Target, a bacterial plasmid stabilization protein: MYRIVLSERFQKELKKKIKQDPKLWQKVTKTLKLLSKDINHPSLRLHKLSGRNNWSVSVSKSYRIMINLDNGIIFCVKSGTHEEVY

Starting binder, an antibody Fv: VH: QVQLVQSGAEVKKPGASVKVSCKASGYTFTDYSIHWVRQAPGQGLEWMGYINPNSGNTKYAQNFQDRVTMTRDTSISTAYMELSRLRSDDTAVYYCAREESDLDFIKYFDYWGQGTTVTVSS VL: DIVMSQSPSSLSASVGDRVTITCKSSQSLSRSGYAFENLAWYQQKPGKSPKLLIYWVDQRASGVPDRFSGSGSGTDFTLTISSLQPEDFATYYCQQSSYGYTFGQGTKLEIK

A model of the two together, with the target as the first chain:
Amino acid sequence: MYRIVLSERFQKELKKKIKQDPKLWQKVTKTLKLLSKDINHPSLRLHKLSGRNNWSVSVSKSYRIMINLDNGIIFCVKSGTHEEVY
Amino acid sequence: QVQLVQSGAEVKKPGASVKVSCKASGYTFTDYSIHWVRQAPGQGLEWMGYINPNSGNTKYAQNFQDRVTMTRDTSISTAYMELSRLRSDDTAVYYCAREESDLDFIKYFDYWGQGTTVTVSS
Amino acid sequence: DIVMSQSPSSLSASVGDRVTITCKSSQSLSRSGYAFENLAWYQQKPGKSPKLLIYWVDQRASGVPDRFSGSGSGTDFTLTISSLQPEDFATYYCQQSSYGYTFGQGTKLEIK
């Protein structure tokens, strides 16, 4: 079970996107809960990125979260469309 | 659809106890803490405490700590609040409400039960 | 314990009015490393349970009309209804949840 930590930058970006699309918040919440319980769950579509322990996970078809893994801690770094994250 | 359905109205005498139930449906019960909030007639909302249904851990408001017990039964997705040594000023509507339990930035009550009226009179 | 003070305790207004309700906390709700302040607003109509309107100071809950907005930071927070509708006559509560859980005493909004 991983501890989830949100960077202040991620929090600000998320707040802005939720204002534009309030339904996104429920999807993000479900993703963060699943991420903390079972990072390997197939619906997360975990994807290795360049850099040390950088990954992305799926919130929806068009929205992903970039994470960094460190000693049982999941740092949420940024989120966005495929192009914004990759 | 998320629902919190509470047990029916109660009439009690001073010195008795009351146990109110709150049955959850439409979501994973163990993902959300259940808070209890009361409202005396013509008064505001007063937070009483919560239970984390996954761990069973509780936290109570200081002025209820000696008289309140919050429990749950995860097999039937139900939380309970028991208030003992009832007084006439415990007459109120008692609400359950949910809060996401695992993420420390989600600290608001997005769904509430319909309320349970408890009347304490001699 | 944090005390939340709402102002005014009650007010009368007409349909179409702009209404502002304030909420003050006894301590700052801003915390280092957090972009969100845990300040929420609830609406309660007579005989009904409270309903979440605003979370994180200024985020509207699902289904809440655009005429409701929240603002503020630190110790001072505001709920604004830009054009009052008949269904908006209710009691409004702020709540902090950064340091325990505390409701304001409520603001009753009545038709003039």

The site was mostly helical, bordered by a short strand. Heavy-chain loops covered the target's hydrophobic Leu6, Trp25 and Leu32 and reached Lys33 and Lys37, while light-chain loops lay against its Gln11, Lys12 and Lys15. Numbering is sequential along each chain and follows no antibody scheme. All structures and outcomes here were computed, and none was measured.

## Variant 1: light-chain Q59W

Light-chain Gln59, in CDR-L2, rested against target Lys15. The Q59W variant showed a loss of predicted affinity. No reliable pose emerged, so it is only an inference that the bulky indole crowded the site.

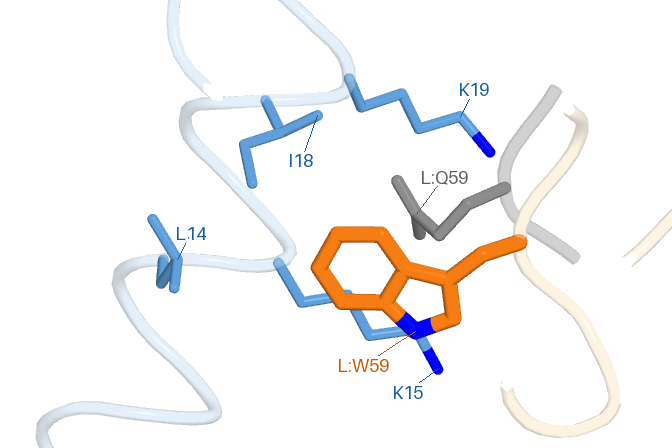
Light-chain Q59W with target Leu14, Lys15, Ile18 and Lys19; the old side chain is gray, the new one orange and target residues blue. Each close-up shows one of several predicted models, with close polar atoms joined by dashes; a bond that most other predictions lack is treated as absent in the text.

## Variant 2: heavy-chain Y32F and Y108W

Heavy-chain Tyr32 (CDR-H1) touched and hydrogen-bonded to target Lys33, and heavy-chain Tyr108 (CDR-H3) hydrogen-bonded to target Trp25. Introducing Y32F and Y108W lowered predicted affinity, and the complex could not be placed with confidence. Both mutations removed a hydroxyl and one enlarged a ring, but their effects could not be separated.

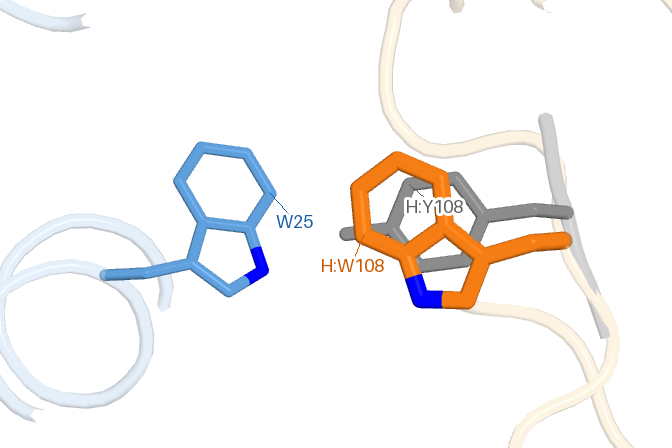
Heavy-chain Y108W with target Trp25.

## Variant 3: heavy-chain E100A

Heavy-chain Glu100, in CDR-H3, lay against target Lys33 and formed a salt bridge with it. With E100A, modelled binding deteriorated relative to the running best. The pose was uncertain, but alanine cannot pair with lysine, and that loss probably contributed.

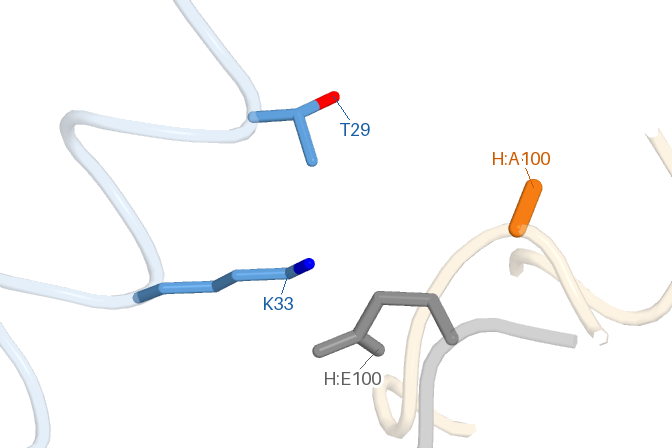
Heavy-chain E100A, laid onto the earlier design's pose, with target Thr29 and Lys33.

## Variant 4: light-chain D58P

Light-chain Asp58, in CDR-L2, made a salt bridge with target Lys15. The D58P variant lost predicted affinity and gave no dependable pose. Proline removed the negative charge and may also have strained the loop.

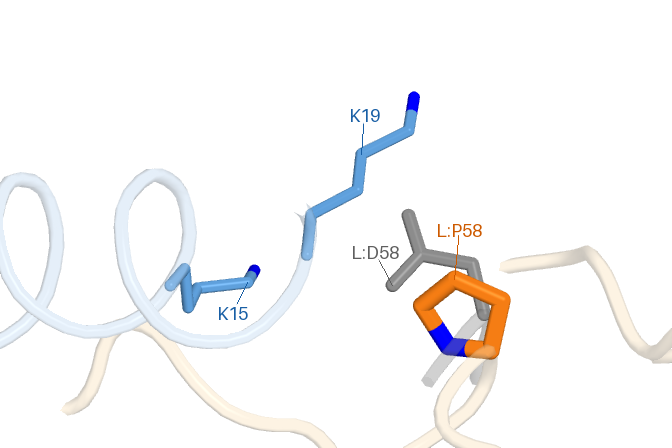
Light-chain D58P with target Lys15 and Lys19.

## Variant 5: light-chain A35Y and Q59V

Light-chain Ala35, in CDR-L1, touched target Gln11 and Lys12, with a backbone hydrogen bond to Gln11. Light-chain Gln59 touched target Lys15. Introducing A35Y and Q59V raised predicted affinity greatly, and this variant replaced the start as the running best.

Both new residues kept their predecessors' contacts. Light-chain Trp56 gained a backbone hydrogen bond to target Lys15, while light-chain Gly33 lost one to target Gln11. Tyrosine may have covered more of the helix, and valine may have suited the hydrocarbon stem of lysine, but neither could be credited alone.

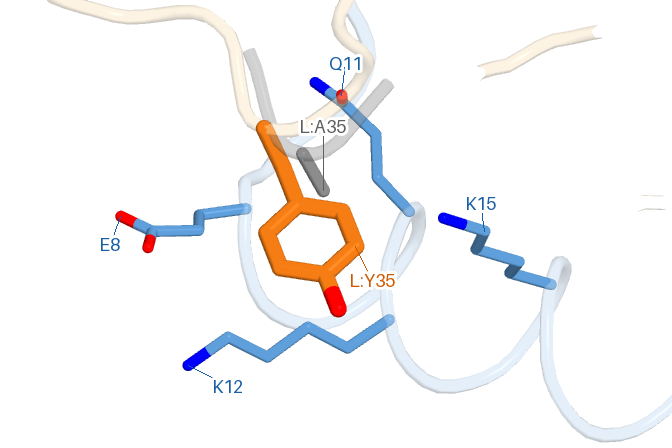
Light-chain A35Y with target Glu8, Gln11, Lys12 and Lys15.

## Variant 6: heavy-chain Y108G

Y108G removed the heavy-chain side chain that hydrogen-bonded to target Trp25. Predicted binding remained about the same, and the mutation was not carried forward.

Glycine made no steady target contact, and heavy-chain Asp31 lost its salt bridge to target Lys37. However, heavy-chain Asp102 now touched target Trp25 and Thr29, suggesting that the loop compensated.

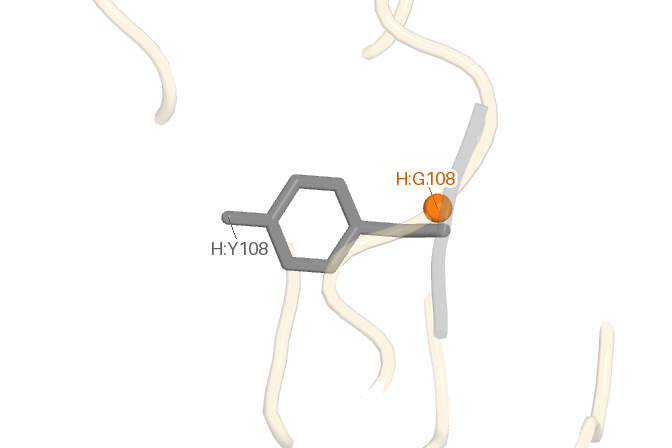
Heavy-chain Y108G, with the old binder laid onto the new pose and no target residue close enough to draw.

## Variant 7: light-chain D58G

In the running best, light-chain Asp58 formed salt bridges with both target Lys15 and Lys19. The D58G variant suffered a large loss of predicted affinity, and its pose was unresolved. Flexible glycine and rigid proline had now both fared poorly, pointing to the missing carboxylate as the shared cause.

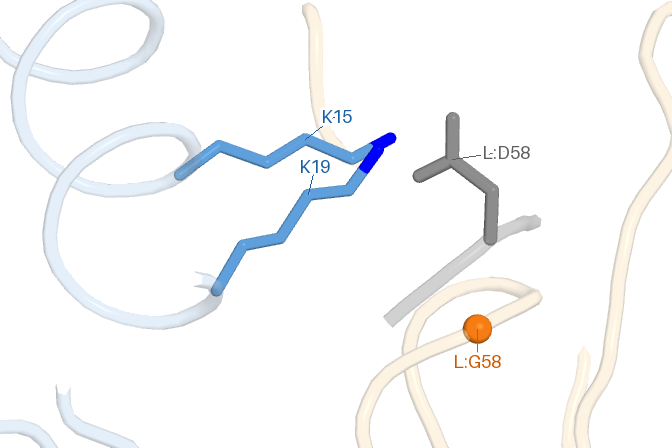
Light-chain D58G with target Lys15 and Lys19.

## Variant 8: light-chain W56M and V59D

Light-chain Trp56, in CDR-L2, touched target Trp25 and made a backbone hydrogen bond to target Lys15, against which light-chain Val59 also rested. Introducing W56M and V59D lowered predicted affinity sharply and left no trustworthy pose. Losing the broad indole, placing a charge at a nonpolar contact, or both could have been responsible.

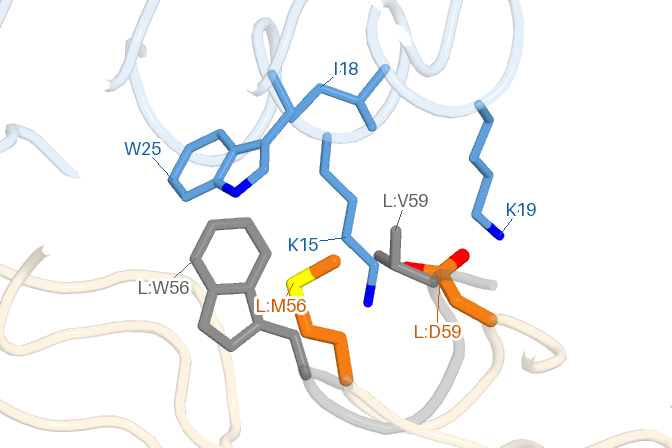
Light-chain W56M and V59D with target Lys15, Ile18, Lys19 and Trp25.

## Variant 9: light-chain D58P

D58P was repeated, now with light-chain Asp58 paired to target Lys15 and Lys19. Relative to the running best, computed binding deteriorated greatly. No new contacts could be assigned, but the result fitted a need for the acidic side chain.

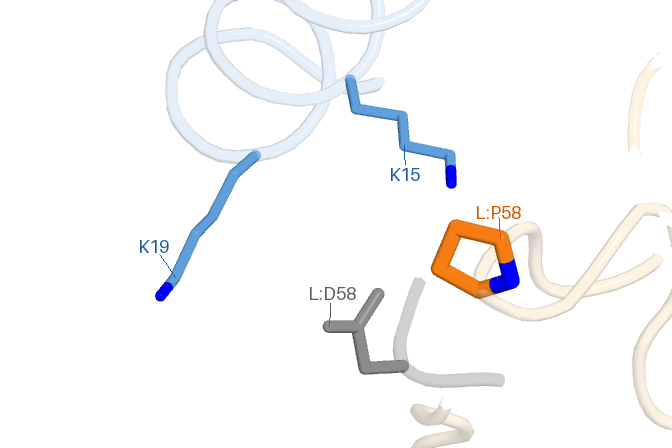
Light-chain D58P with target Lys15 and Lys19.

## Variant 10: light-chain F36H

Light-chain Phe36, in CDR-L1, lay against target Gln11 and Lys15, with a backbone hydrogen bond to Gln11. The F36H variant was roughly level in predicted affinity and was not kept.

Histidine still touched target Lys15 and now hydrogen-bonded to it, but gave up the Gln11 contacts. Light-chain Gly33 regained its backbone bond to that glutamine. These exchanges may have cancelled out.

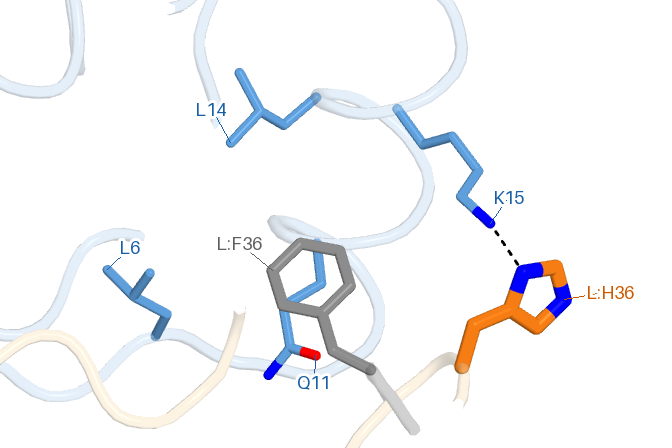
Light-chain F36H with target Leu6, Gln11, Leu14 and Lys15.

## Variant 11: light-chain F36S

F36S replaced the same light-chain ring, beside target Gln11 and Lys15, with a small polar group. Introducing it raised predicted affinity, making this the running best.

Serine hydrogen-bonded to target Lys15. On the heavy chain, Glu100 gained a hydrogen bond to target Thr29, and Phe105 traded contact with target Leu32 for Gln11. Histidine had also bonded to Lys15, so that bond alone did not explain the gain. Serine's smaller size may have let the loops settle more favorably.

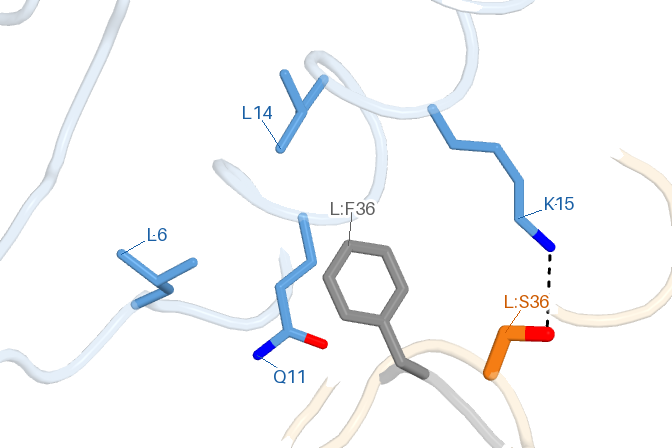
Light-chain F36S with target Leu6, Gln11, Leu14 and Lys15.

## Variant 12: light-chain Y35F

Light-chain Tyr35 rested on target Gln11 and Lys12, with a backbone hydrogen bond to Gln11. With Y35F, which removed only the hydroxyl, predicted binding deteriorated sharply against the running best.

Phenylalanine kept the Gln11 contacts but no longer touched Lys12, and heavy-chain contacts shifted. The hydroxyl may have helped seat the ring on this polar surface, though the contacts did not fully explain so large a loss.

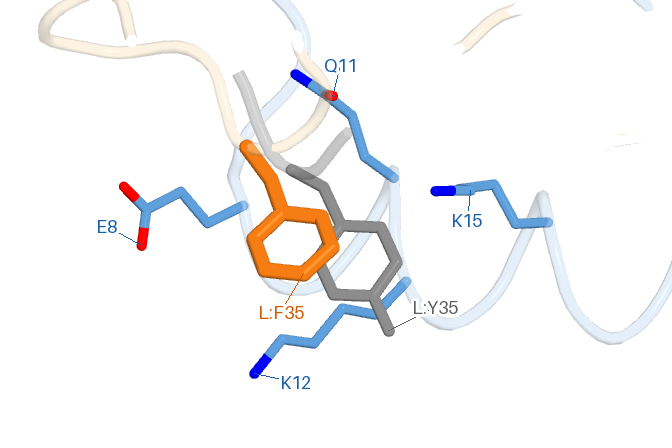
Light-chain Y35F with target Glu8, Gln11, Lys12 and Lys15.

## Variant 13: heavy-chain F105Y

Heavy-chain Phe105, in CDR-H3, sat among target Leu6, Gln11, Leu14 and Trp25. The F105Y variant gained predicted affinity and became the running best.

Tyrosine stayed against Leu6 and Gln11, left Leu14 and Trp25, and hydrogen-bonded to the Leu6 backbone. Heavy-chain Tyr108 gained packing against target Trp25, while light-chain Tyr34 lost a backbone bond to target Glu8. A strand edge can offer unpaired backbone groups, and satisfying one probably outweighed the lost contacts.

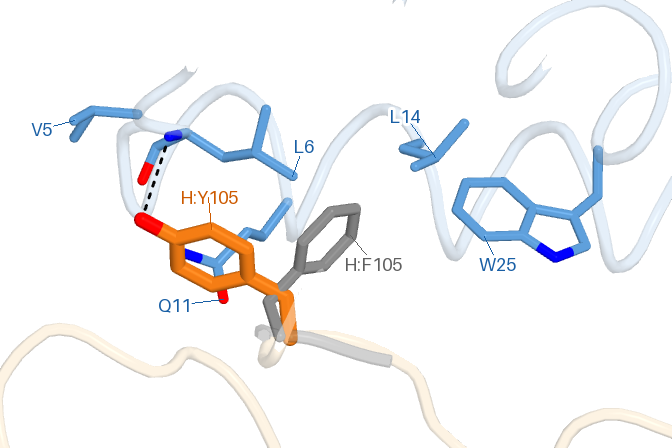
Heavy-chain F105Y with target Val5, Leu6, Gln11, Leu14 and Trp25.

## Variant 14: light-chain G33S

Light-chain Gly33, in CDR-L1, made backbone hydrogen bonds to target Glu8 and Gln11. Introducing G33S lowered predicted affinity greatly, with no convincing pose. Glycine permits close approach and unusual backbone angles, and a side chain may have obstructed either.

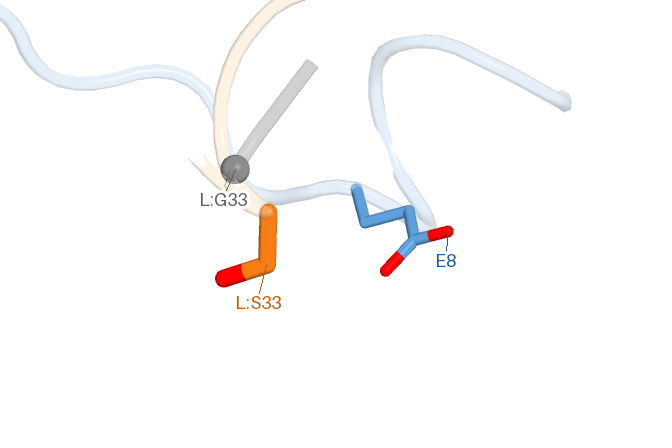
Light-chain G33S with target Glu8.

## Variant 15: light-chain D58P

Light-chain Asp58 still bridged target Lys15 and Lys19 when D58P was applied to the updated running best. Modelled binding again deteriorated greatly, and the pose was uncertain. Gains elsewhere had apparently not made these salt bridges dispensable.

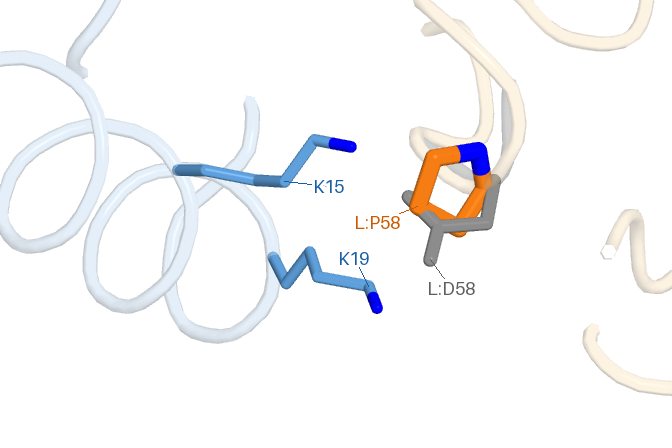
Light-chain D58P, laid onto the earlier design's pose, with target Lys15 and Lys19.

## What the predictions favored

The overall best was variant 13: VH: QVQLVQSGAEVKKPGASVKVSCKASGYTFTDYSIHWVRQAPGQGLEWMGYINPNSGNTKYAQNFQDRVTMTRDTSISTAYMELSRLRSDDTAVYYCAREESDLDYIKYFDYWGQGTTVTVSS VL: DIVMSQSPSSLSASVGDRVTITCKSSQSLSRSGYYSENLAWYQQKPGKSPKLLIYWVDVRASGVPDRFSGSGSGTDFTLTISSLQPEDFATYYCQQSSYGYTFGQGTKLEIK

It carried light-chain A35Y, F36S and Q59V with heavy-chain F105Y. Its predicted binding was far better than the start's, and its interface was modelled with confidence.

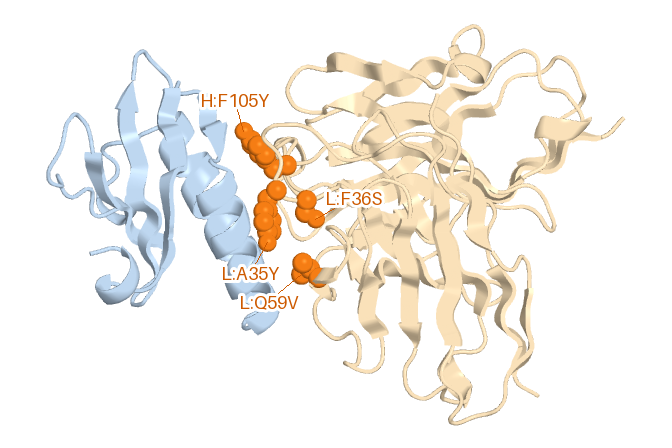
The whole final complex, with the target pale blue, the binder pale orange and side chains that differ from the start as orange spheres.

On the light chain, the predictions favored an acidic residue at 58 to pair with target Lys15 and Lys19, tyrosine at 35 across target Gln11, Lys12 and Lys15, a small polar residue at 36, and glycine at 33. Light-chain Trp56 and Val59 supplied nonpolar contact around target Lys15 and Ile18, though their separate contributions were not isolated.

On the heavy chain, they favored tyrosine at 105, bonded to the target's Leu6 backbone, and glutamate at 100, near target Thr29 and Lys33. Position 108 tolerated glycine.

The changes to avoid, by these predictions, were removing the acid at light-chain 58 or heavy-chain 100 and, on the light chain, dropping the hydroxyl at 35, adding a side chain at 33 or placing tryptophan at 59.